Nanobody variants against a Mesorhizobium DUF4279 protein

The target was a DUF4279 domain-containing protein from Mesorhizobium: MAEISQSSASLRLFGDDLDPAELTKLLAGQPTYAVRKGDLHTYPPSQPPRIALKGLWRLSSESGKGDQLDHQIASILKTLTSDLGIWADLVRRFKVDMFCGVWLDEENQGLGFTPGTLQMLGERGIKLDLDIYYGLEPDLLAAQPLAK

The starting nanobody, numbered sequentially along its chain, was: EVQLVESGGGLVQPGGSLRLSCAASGRTIRYYTLAWYRQAPGKGRELVAGITRNDNTEYADSVKGRFTISRDNAKNTLYLQMNSLRPEDTAVYYCAAVRGGGGFYFDDGAGLWTYWGQGTLVTVSS

Structure prediction before any mutation:
């Protein structure tokens, strides 16, 4: 089976009362990006500043060619606390997911997860969300006249 | 590339109604998640309402029950029906679009919206 063309993973925690400094301490790792509810999202520069509806703490992997998703998830979780009591508290207090991008460039492609990565997600109570794209390349999304 | 053009803004008295349109060109909106944002002077843009490609909707608390988001894929147009308008609804309203399904509920700062319109002004005043 041909592997997918690209993958990415981001651990995300959202909440109205989310304090980035508290989460950084509890998770024992630095976020890629974090804001409090009511602050302005000023990133990325290509987007207009937007009011954050929720506090956010996010740790993202680098995007990778091919099927790197299992490794990306595992690398994120291995850099953070392994204390399952802390994870249980965070999942109770916040919306927590592992949000993953999956890019397909052929009709029949697949990916896999190792038992260890699935166990790390499951024992921490982290929801795995896959956002799967087919036939999307940046250049292929260039505008075409709709009415033509 | 998708181009988005808003229309339907104007001056309206409190309690009045307006219907905003966002005409899309370049690609069909069928596969897109769409949203309305608004920006009052001196503030950042805030989400007003969103609709996924599967027609799941979300509204800001301040507009629930008064505003309705909808879309017409055949006309390639997004709508916002605004009823019971209040002075605090005064803002420039923008439409936004991103391909895919699930992202608008939580803006994660990673460049959620690929396309933005230029805005249409709504003024609610006596």
């Amino acid at each position: 089976m041909a592997e997918i063309s690209q993958s990415s993973a981001s651990l995300r925690l959202f909440g109205d009362d989310l304090d980035p400094a508290e989460l950084t301490k509890l998770l024992a790792g630095q976020p890629t990006y974090a804001v409090r509810k009511g602050d302005l999202h000023t990133y990325p520069p290509s987007q207009p500043p937007r009011i954050a509806l929720k506090g956010l703490w996010r740790l993202s992997s680098e995007s990778g060619k091919g099927d790197q998703l299992d490794h990306q998830i595992a690398s994120i979780l291995k850099t953070l606390t392994s204390d399952l009591g802390i994870w249980a508290d965070l999942v109770r207090r916040f919306k927590v997911d592992m949000f993953c991008g999956v890019w397909l460039d052929e009709e029949n492609q697949g990916l896999g997860f190792t038992p260890g990565t699935l166990q790390m997600l499951g024992e921490r109570g982290i929801k795995l969300d896959l956002d799967i794209y087919y036939g999307l390349e940046p250049d292929l999304l260039a505008a075409q006249p709709l009415a033509k | 590339e998708v181009q988005l053009v808003e229309s339907g803004g104007g001056l309206v008295q409190p309690g009045g109604s307006l219907r905003l349109s966002c005409a899309a060109s370049g690609r069909t909106i069928r596969y897109y998640t769409l949203a309305w944002y608004r920006q009052a002077p001196g503030k950042g843009r805030e989400l007003v309402a969103g609709i996924t490609r599967n027609d799941n909707t979300e509204y800001a608390d301040s507009v629930k029950g008064r505003f309705t988001i909808s879309r017409d894929n055949a006309k390639n147009t997004l709508y916002l029906q605004m009823n019971s308008l209040r002075p605090e609804d005064t803002a420039v309203y923008y439409c936004a679009a991103v391909r895919g399904g699930g992202g608008f509920y939580f803006d994660d700062g990673a460049g959620l919206w690929t396309y933005w319109g230029q805005g249409t002004l709504v003024t609610v005043s006596s």

All structures and effects on binding were computed by a model, and none was measured.

The first variant put isoleucine in place of Phe106 in the binder's CDR3, and predicted affinity rose. Neither side chain held a steady contact with the target. Elsewhere, binder Tyr32 gained a hydrogen bond to target Glu137, while binder Asp108 let go of target Leu56 and Arg58. These changes offered no clear explanation, but the variant became the parent sequence.

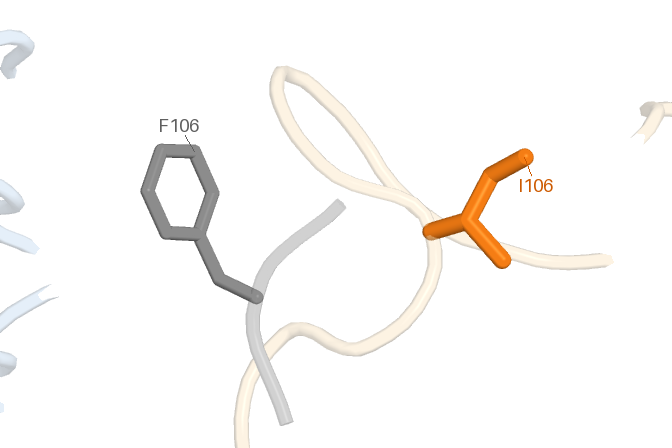
Isoleucine (orange) in place of Phe106 (gray), with the old binder laid onto the new pose and no target residue (otherwise blue) close enough to draw. Throughout, dashed lines are the polar contacts of just the one model drawn; the discussion ignores those that don't recur across predictions.

Valine in place of Arg27 in CDR1, with aspartate in place of Phe104 in CDR3, was computed to be favorable. Arg27 had only grazed the target, and valine made no lasting contact. Phe104 had rested against target Phe14, Lys95, Val96, Asp97 and Lys127. Aspartate formed a salt bridge with that Lys127, though near the like charge of target Asp129. The pose shifted, and binder Glu58 and Asp61 paired with target Lys54 and Lys37, while binder Asp107 and Asp108 lost salt bridges. Acids meeting lysines may explain the gain, though neither swap was tested alone. Both were carried forward.

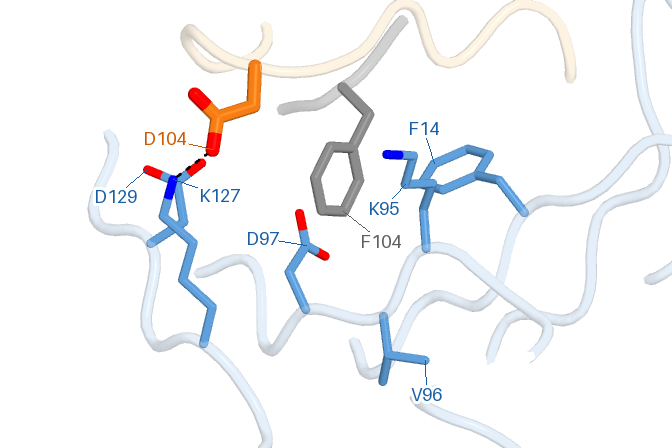
Aspartate in place of Phe104, with target Phe14, Lys95, Lys127 and Asp129.

With tryptophan in place of Asp107 and valine in place of Ala110, both in CDR3, predicted affinity fell. Asp107 had formed salt bridges with Arg12 and Arg58 on the target's strands, which tryptophan exchanged for contact with target Phe99. Valine met target Leu56 and made a backbone hydrogen bond to Arg58, perhaps too little to offset the lost charge pairing. The parent sequence stayed, as it did after every unfavorable variant.

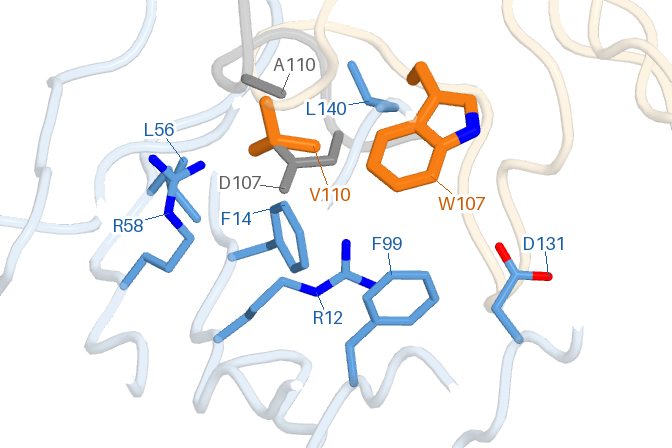
Tryptophan in place of Asp107 and valine in place of Ala110, with target Arg12, Leu56, Arg58 and Phe99.

Leucines in place of Ala110 and Gly111 were disfavored by the calculation. The small residues had only skimmed the target, whereas Leu110 lay against target Arg58 and Phe99, and Leu111 against target Ala142. The added contacts did not explain the decline, though this stretch of CDR3 may need to stay small.

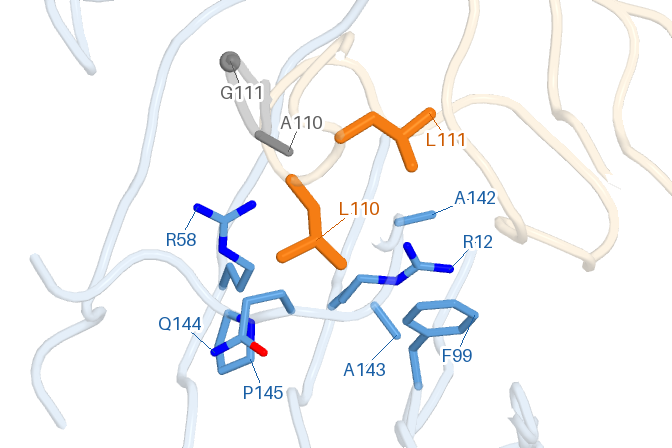
Leucines in place of Ala110 and Gly111, with target Arg58, Phe99 and Ala142.

Tryptophan in place of Gly100 in CDR3 lowered predicted affinity. Glycine had brushed target Asp131 and Tyr133, and the new ring settled against target Trp103, Tyr133 and Leu140. The backbone hydrogen bond of binder Gly101 moved from target Asp131 to Tyr133, suggesting that the bulk displaced the loop.

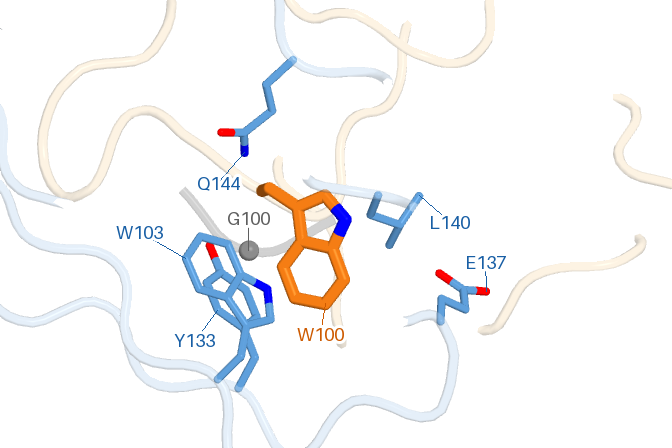
Tryptophan in place of Gly100, with the old binder laid onto the new pose, beside target Trp103, Tyr133 and Leu140.

A variant with tryptophan in place of Arg99 and glutamine in place of Gly111 was less likely to bind, by the model. Tryptophan kept arginine's contact with target Tyr133 and traded target Leu136 for Glu137 and Leu141, while glutamine hardly reached target Arg50. The contacts left the cause unclear.

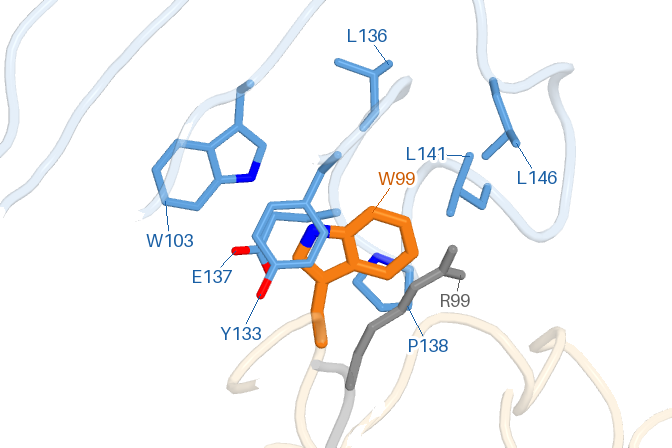
Tryptophan in place of Arg99, with target Tyr133, Leu136, Glu137 and Leu141.

Aspartate in place of Gly109 was computed to be unfavorable. Glycine had sat lightly near target Tyr33 and Arg58, and aspartate pressed against both, forming a salt bridge with the arginine. Glycine's backbone freedom may have been worth more to CDR3 than the added charge pair.

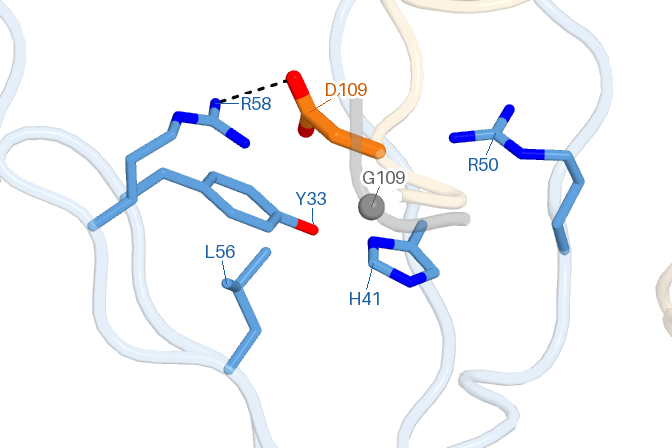
Aspartate in place of Gly109, with target Tyr33 and Arg58.

With tryptophan in place of Asp107 and aspartate in place of Leu112, predicted affinity was lower. Tryptophan lay across target Arg12, Phe14, Leu56 and Arg58 but could not pair with the charges. Asp112, replacing a loosely engaged leucine, bridged to target Arg58, yet binder Glu58 and Ile106 lost their bonds to target Lys54. An acid farther along the loop was apparently no substitute.

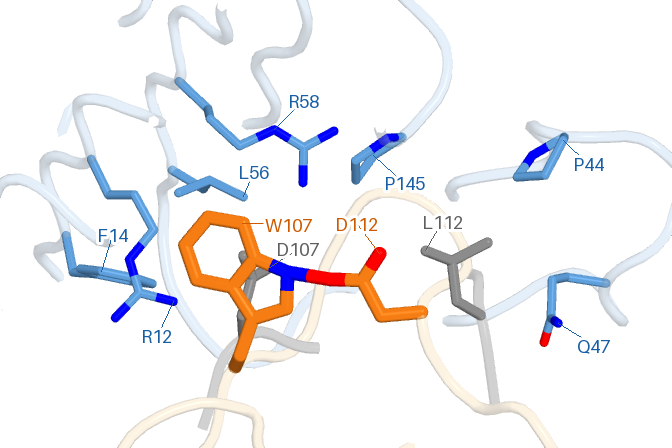
Tryptophan in place of Asp107 and aspartate in place of Leu112, with target Arg12, Phe14, Leu56 and Arg58.

Phenylalanine in place of Tyr105, with lysine in place of Leu112, was disfavored by the calculation. Without its hydroxyl, the ring kept target Phe14 and Lys95 but left Asp97 for Arg12. Lysine lay along target Pro44 and Gln47. Binder Asp107 switched from target Arg12 to Arg50, a rearrangement that may have been costly.

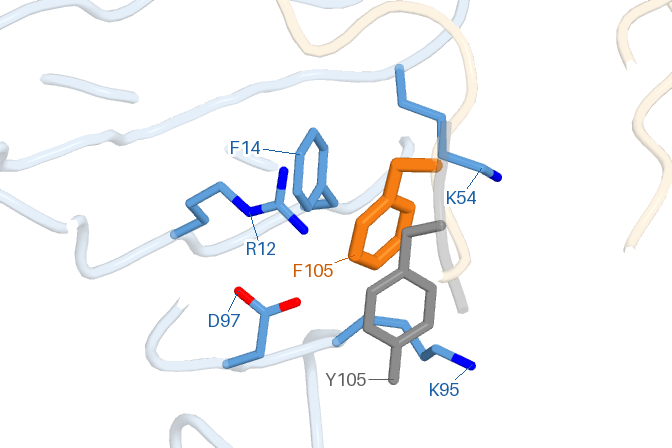
Phenylalanine in place of Tyr105, with target Arg12, Phe14, Lys95 and Asp97.

Leucines in place of Ala110 and Trp113 made predicted affinity fall. Leu110 leaned on target Arg58, while Leu113 kept the backbone hydrogen bond to target Gln47 and added contact with Arg50. Binder Ile106 and Asp107 lost their bonds to target Lys54 and Arg12, which perhaps outweighed the new packing.

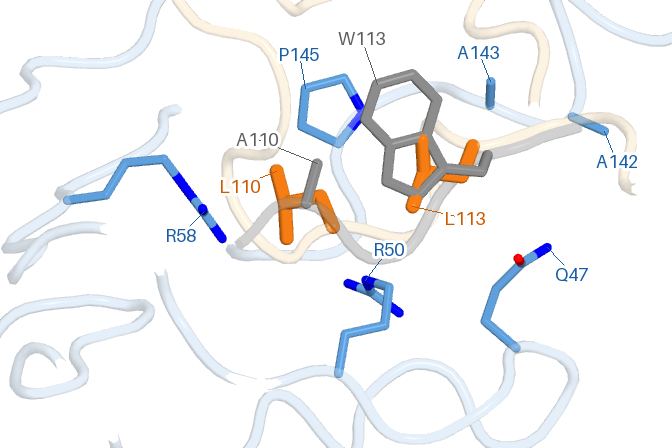
Leucines in place of Ala110 and Trp113, with target Gln47, Arg50 and Arg58.

Phenylalanine in place of Tyr105, with tyrosine in place of Gly109, was computed to be unfavorable. Position 105 lost target Asp97, while the new tyrosine reached target Tyr33, Tyr43, Arg58 and Leu146. As with aspartate, filling position 109 added contacts without a predicted gain, though here either swap could have been responsible.

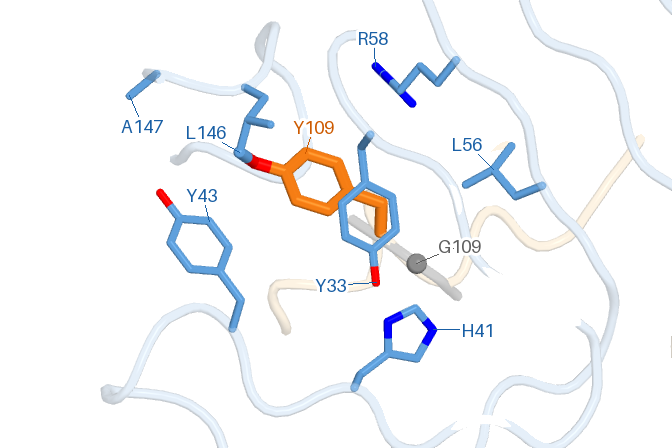
Tyrosine in place of Gly109, with target Tyr33, Tyr43, Arg58 and Leu146.

Isoleucine in place of Glu58 in CDR2, with tyrosine in place of Asp107, gave lower predicted affinity. Position 58 exchanged its salt bridge to target Lys54 for nonpolar contact with Leu53. Position 107 lost the target's arginines and found no steady partner. Removing acids that faced basic residues was the likely cost.

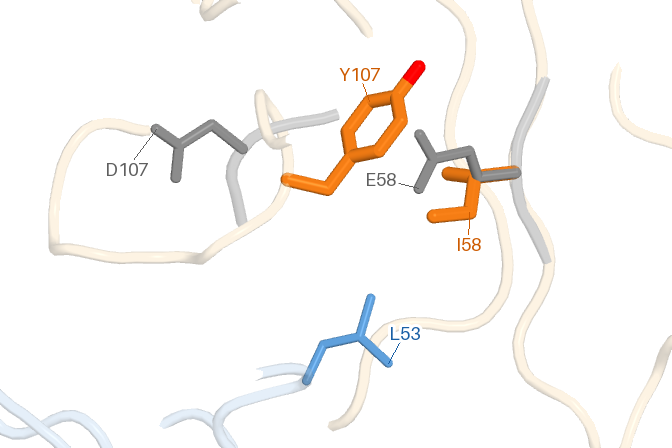
Isoleucine in place of Glu58 and tyrosine in place of Asp107, with the old binder laid onto the new pose and target Leu53 drawn.

With serine in place of Asp108 alone, predicted affinity fell sharply. This CDR3 aspartate had made a backbone hydrogen bond to target His41 and also bonded to the backbone of target Leu53. Serine only grazed target Arg50 and Leu53, and binder Ile106 lost its bond to target Lys54. Shorter and uncharged, serine probably could not anchor the loop.

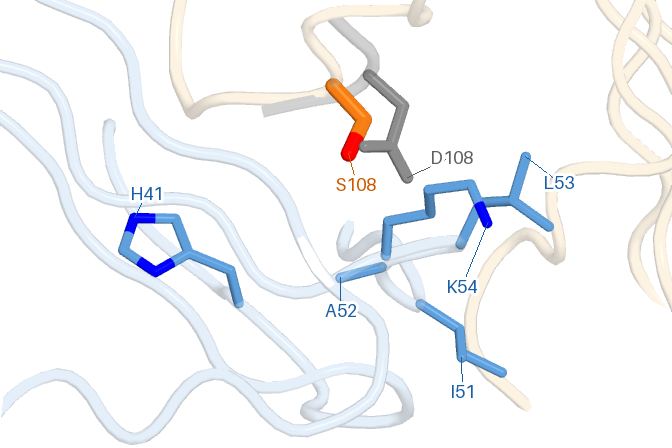
Serine in place of Asp108, with target His41, Leu53 and Lys54.

Alanine in place of Gly102, with tyrosine in place of Gly109, was strongly disfavored by the calculation. Alanine, like the glycine before it, only skimmed target Phe99. This time tyrosine scarcely met the target, and binder Tyr105 lost target Asp97. Such modest changes did not account for so large a drop.

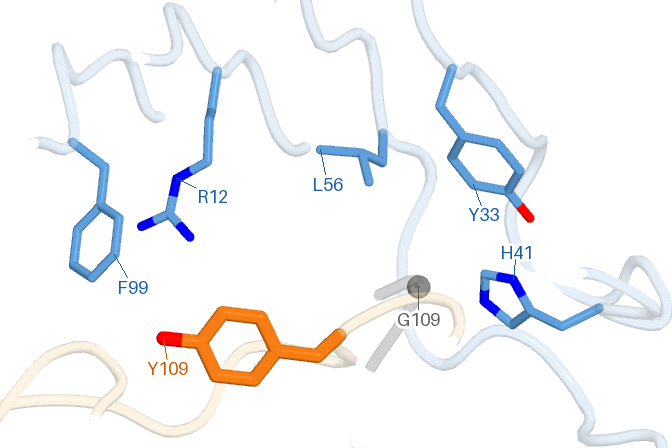
Tyrosine in place of Gly109, with target Tyr33, His41 and Leu56.

Leucine in place of Val98, with serine in place of Gly102, made the nanobody more likely to bind, by the model. Valine had lacked a steady partner, but the longer leucine reached Leu141 and Ala142 in a target loop. Serine sat against target Phe99 and hydrogen-bonded to Asp129. Binder Arg99 and Thr114 also gained hydrogen bonds to the target backbone at Ala142 and Leu140. Either the nonpolar reach or the new hydroxyl may have helped, and both swaps entered the parent sequence.

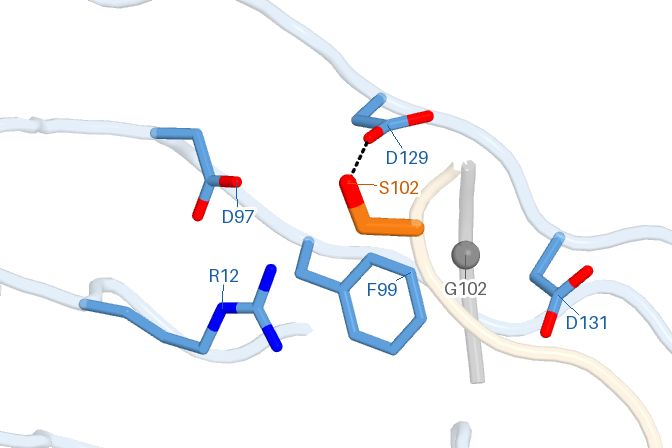
Serine in place of Gly102, with target Phe99, Asp129 and Asp131.

Phenylalanine in place of Tyr105, with serine in place of Asp108, left predicted affinity far below that of the new parent sequence. Position 105 lost target Lys95, position 108 lost target His41 and Leu53, and binder Leu98 came away from its target loop. The earlier result for serine alone pointed to that swap as the probable main cause.

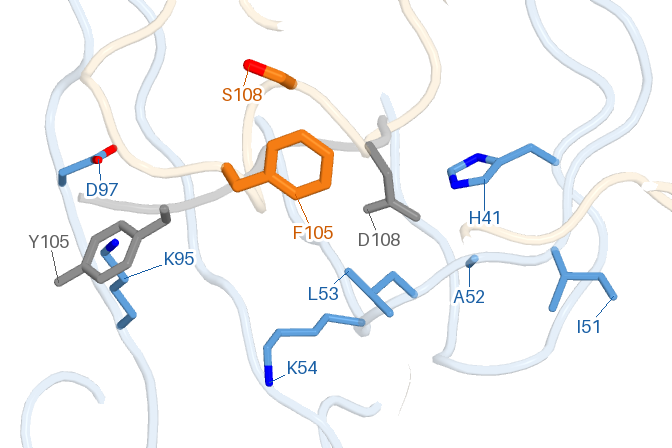
Phenylalanine in place of Tyr105 and serine in place of Asp108, with target His41, Leu53 and Lys95.

Arginine in place of Gly101, with phenylalanine in place of Gly111, was computed to be unfavorable. Arginine merely kept glycine's backbone hydrogen bond to target Asp131, and phenylalanine rested on target Arg58. Binder Leu98, Arg99 and Ser102 each lost some contact, suggesting that the bulk disturbed the seating of CDR3.

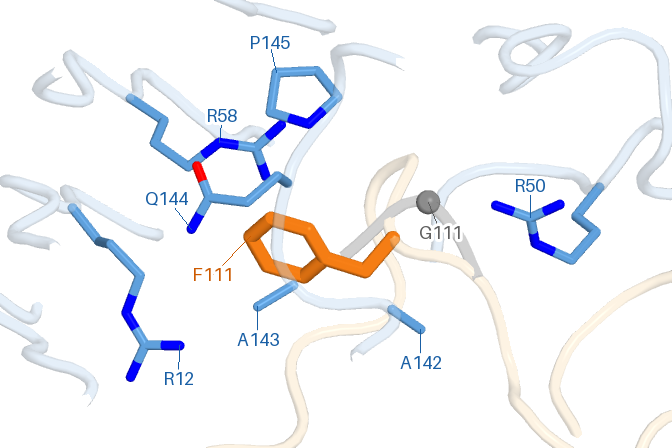
Phenylalanine in place of Gly111, with target Arg50, Arg58 and Ala142.

The best design overall carried Val27, Leu98, Ser102, Asp104 and Ile106, and its predicted affinity was far higher than that of the starting nanobody, with a confidently modelled interface. Its sequence was: EVQLVESGGGLVQPGGSLRLSCAASGVTIRYYTLAWYRQAPGKGRELVAGITRNDNTEYADSVKGRFTISRDNAKNTLYLQMNSLRPEDTAVYYCAALRGGSGDYIDDGAGLWTYWGQGTLVTVSS

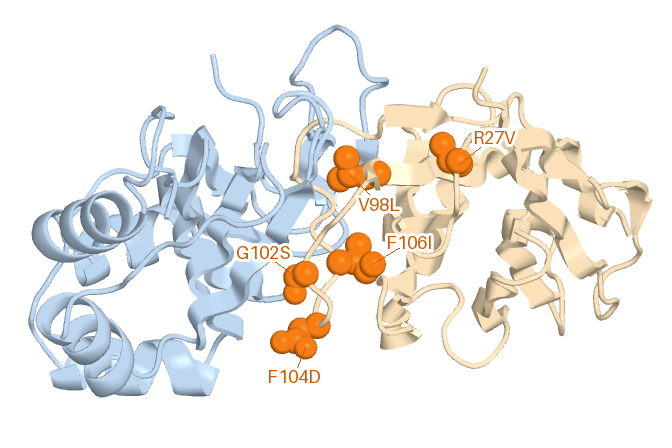
The final complex, with the target pale blue, the binder pale orange and side chains that differ from the start as orange spheres.

Taken together, the predictions favored a binder that met this target's basic residues with acids: Asp107 against target Arg12 and Arg58, Asp104 against target Lys127, and Glu58 and Asp61 against target Lys54 and Lys37. The clearest single preference was for aspartate at binder position 108, hydrogen-bonded to target His41 and the backbone of Leu53. Leucine at 98 and serine at 102 were favored as a pair, one covering a nonpolar target loop and the other offering a hydroxyl to target Asp129. Binder framework residues Tyr37, Arg45, Glu46, Leu47 and Trp116, never varied, lay along the target from Gln47 to Leu53.

The predictions disfavored shortening Asp108 to serine or enlarging the binder's Gly100 or Gly109. On the weaker evidence of paired swaps, they also disfavored aromatics at 107, phenylalanine at 105 and larger residues at 110 and 111. They favored keeping CDR3's acidic anchors and most of its small residues, even where bigger side chains touched more of the target.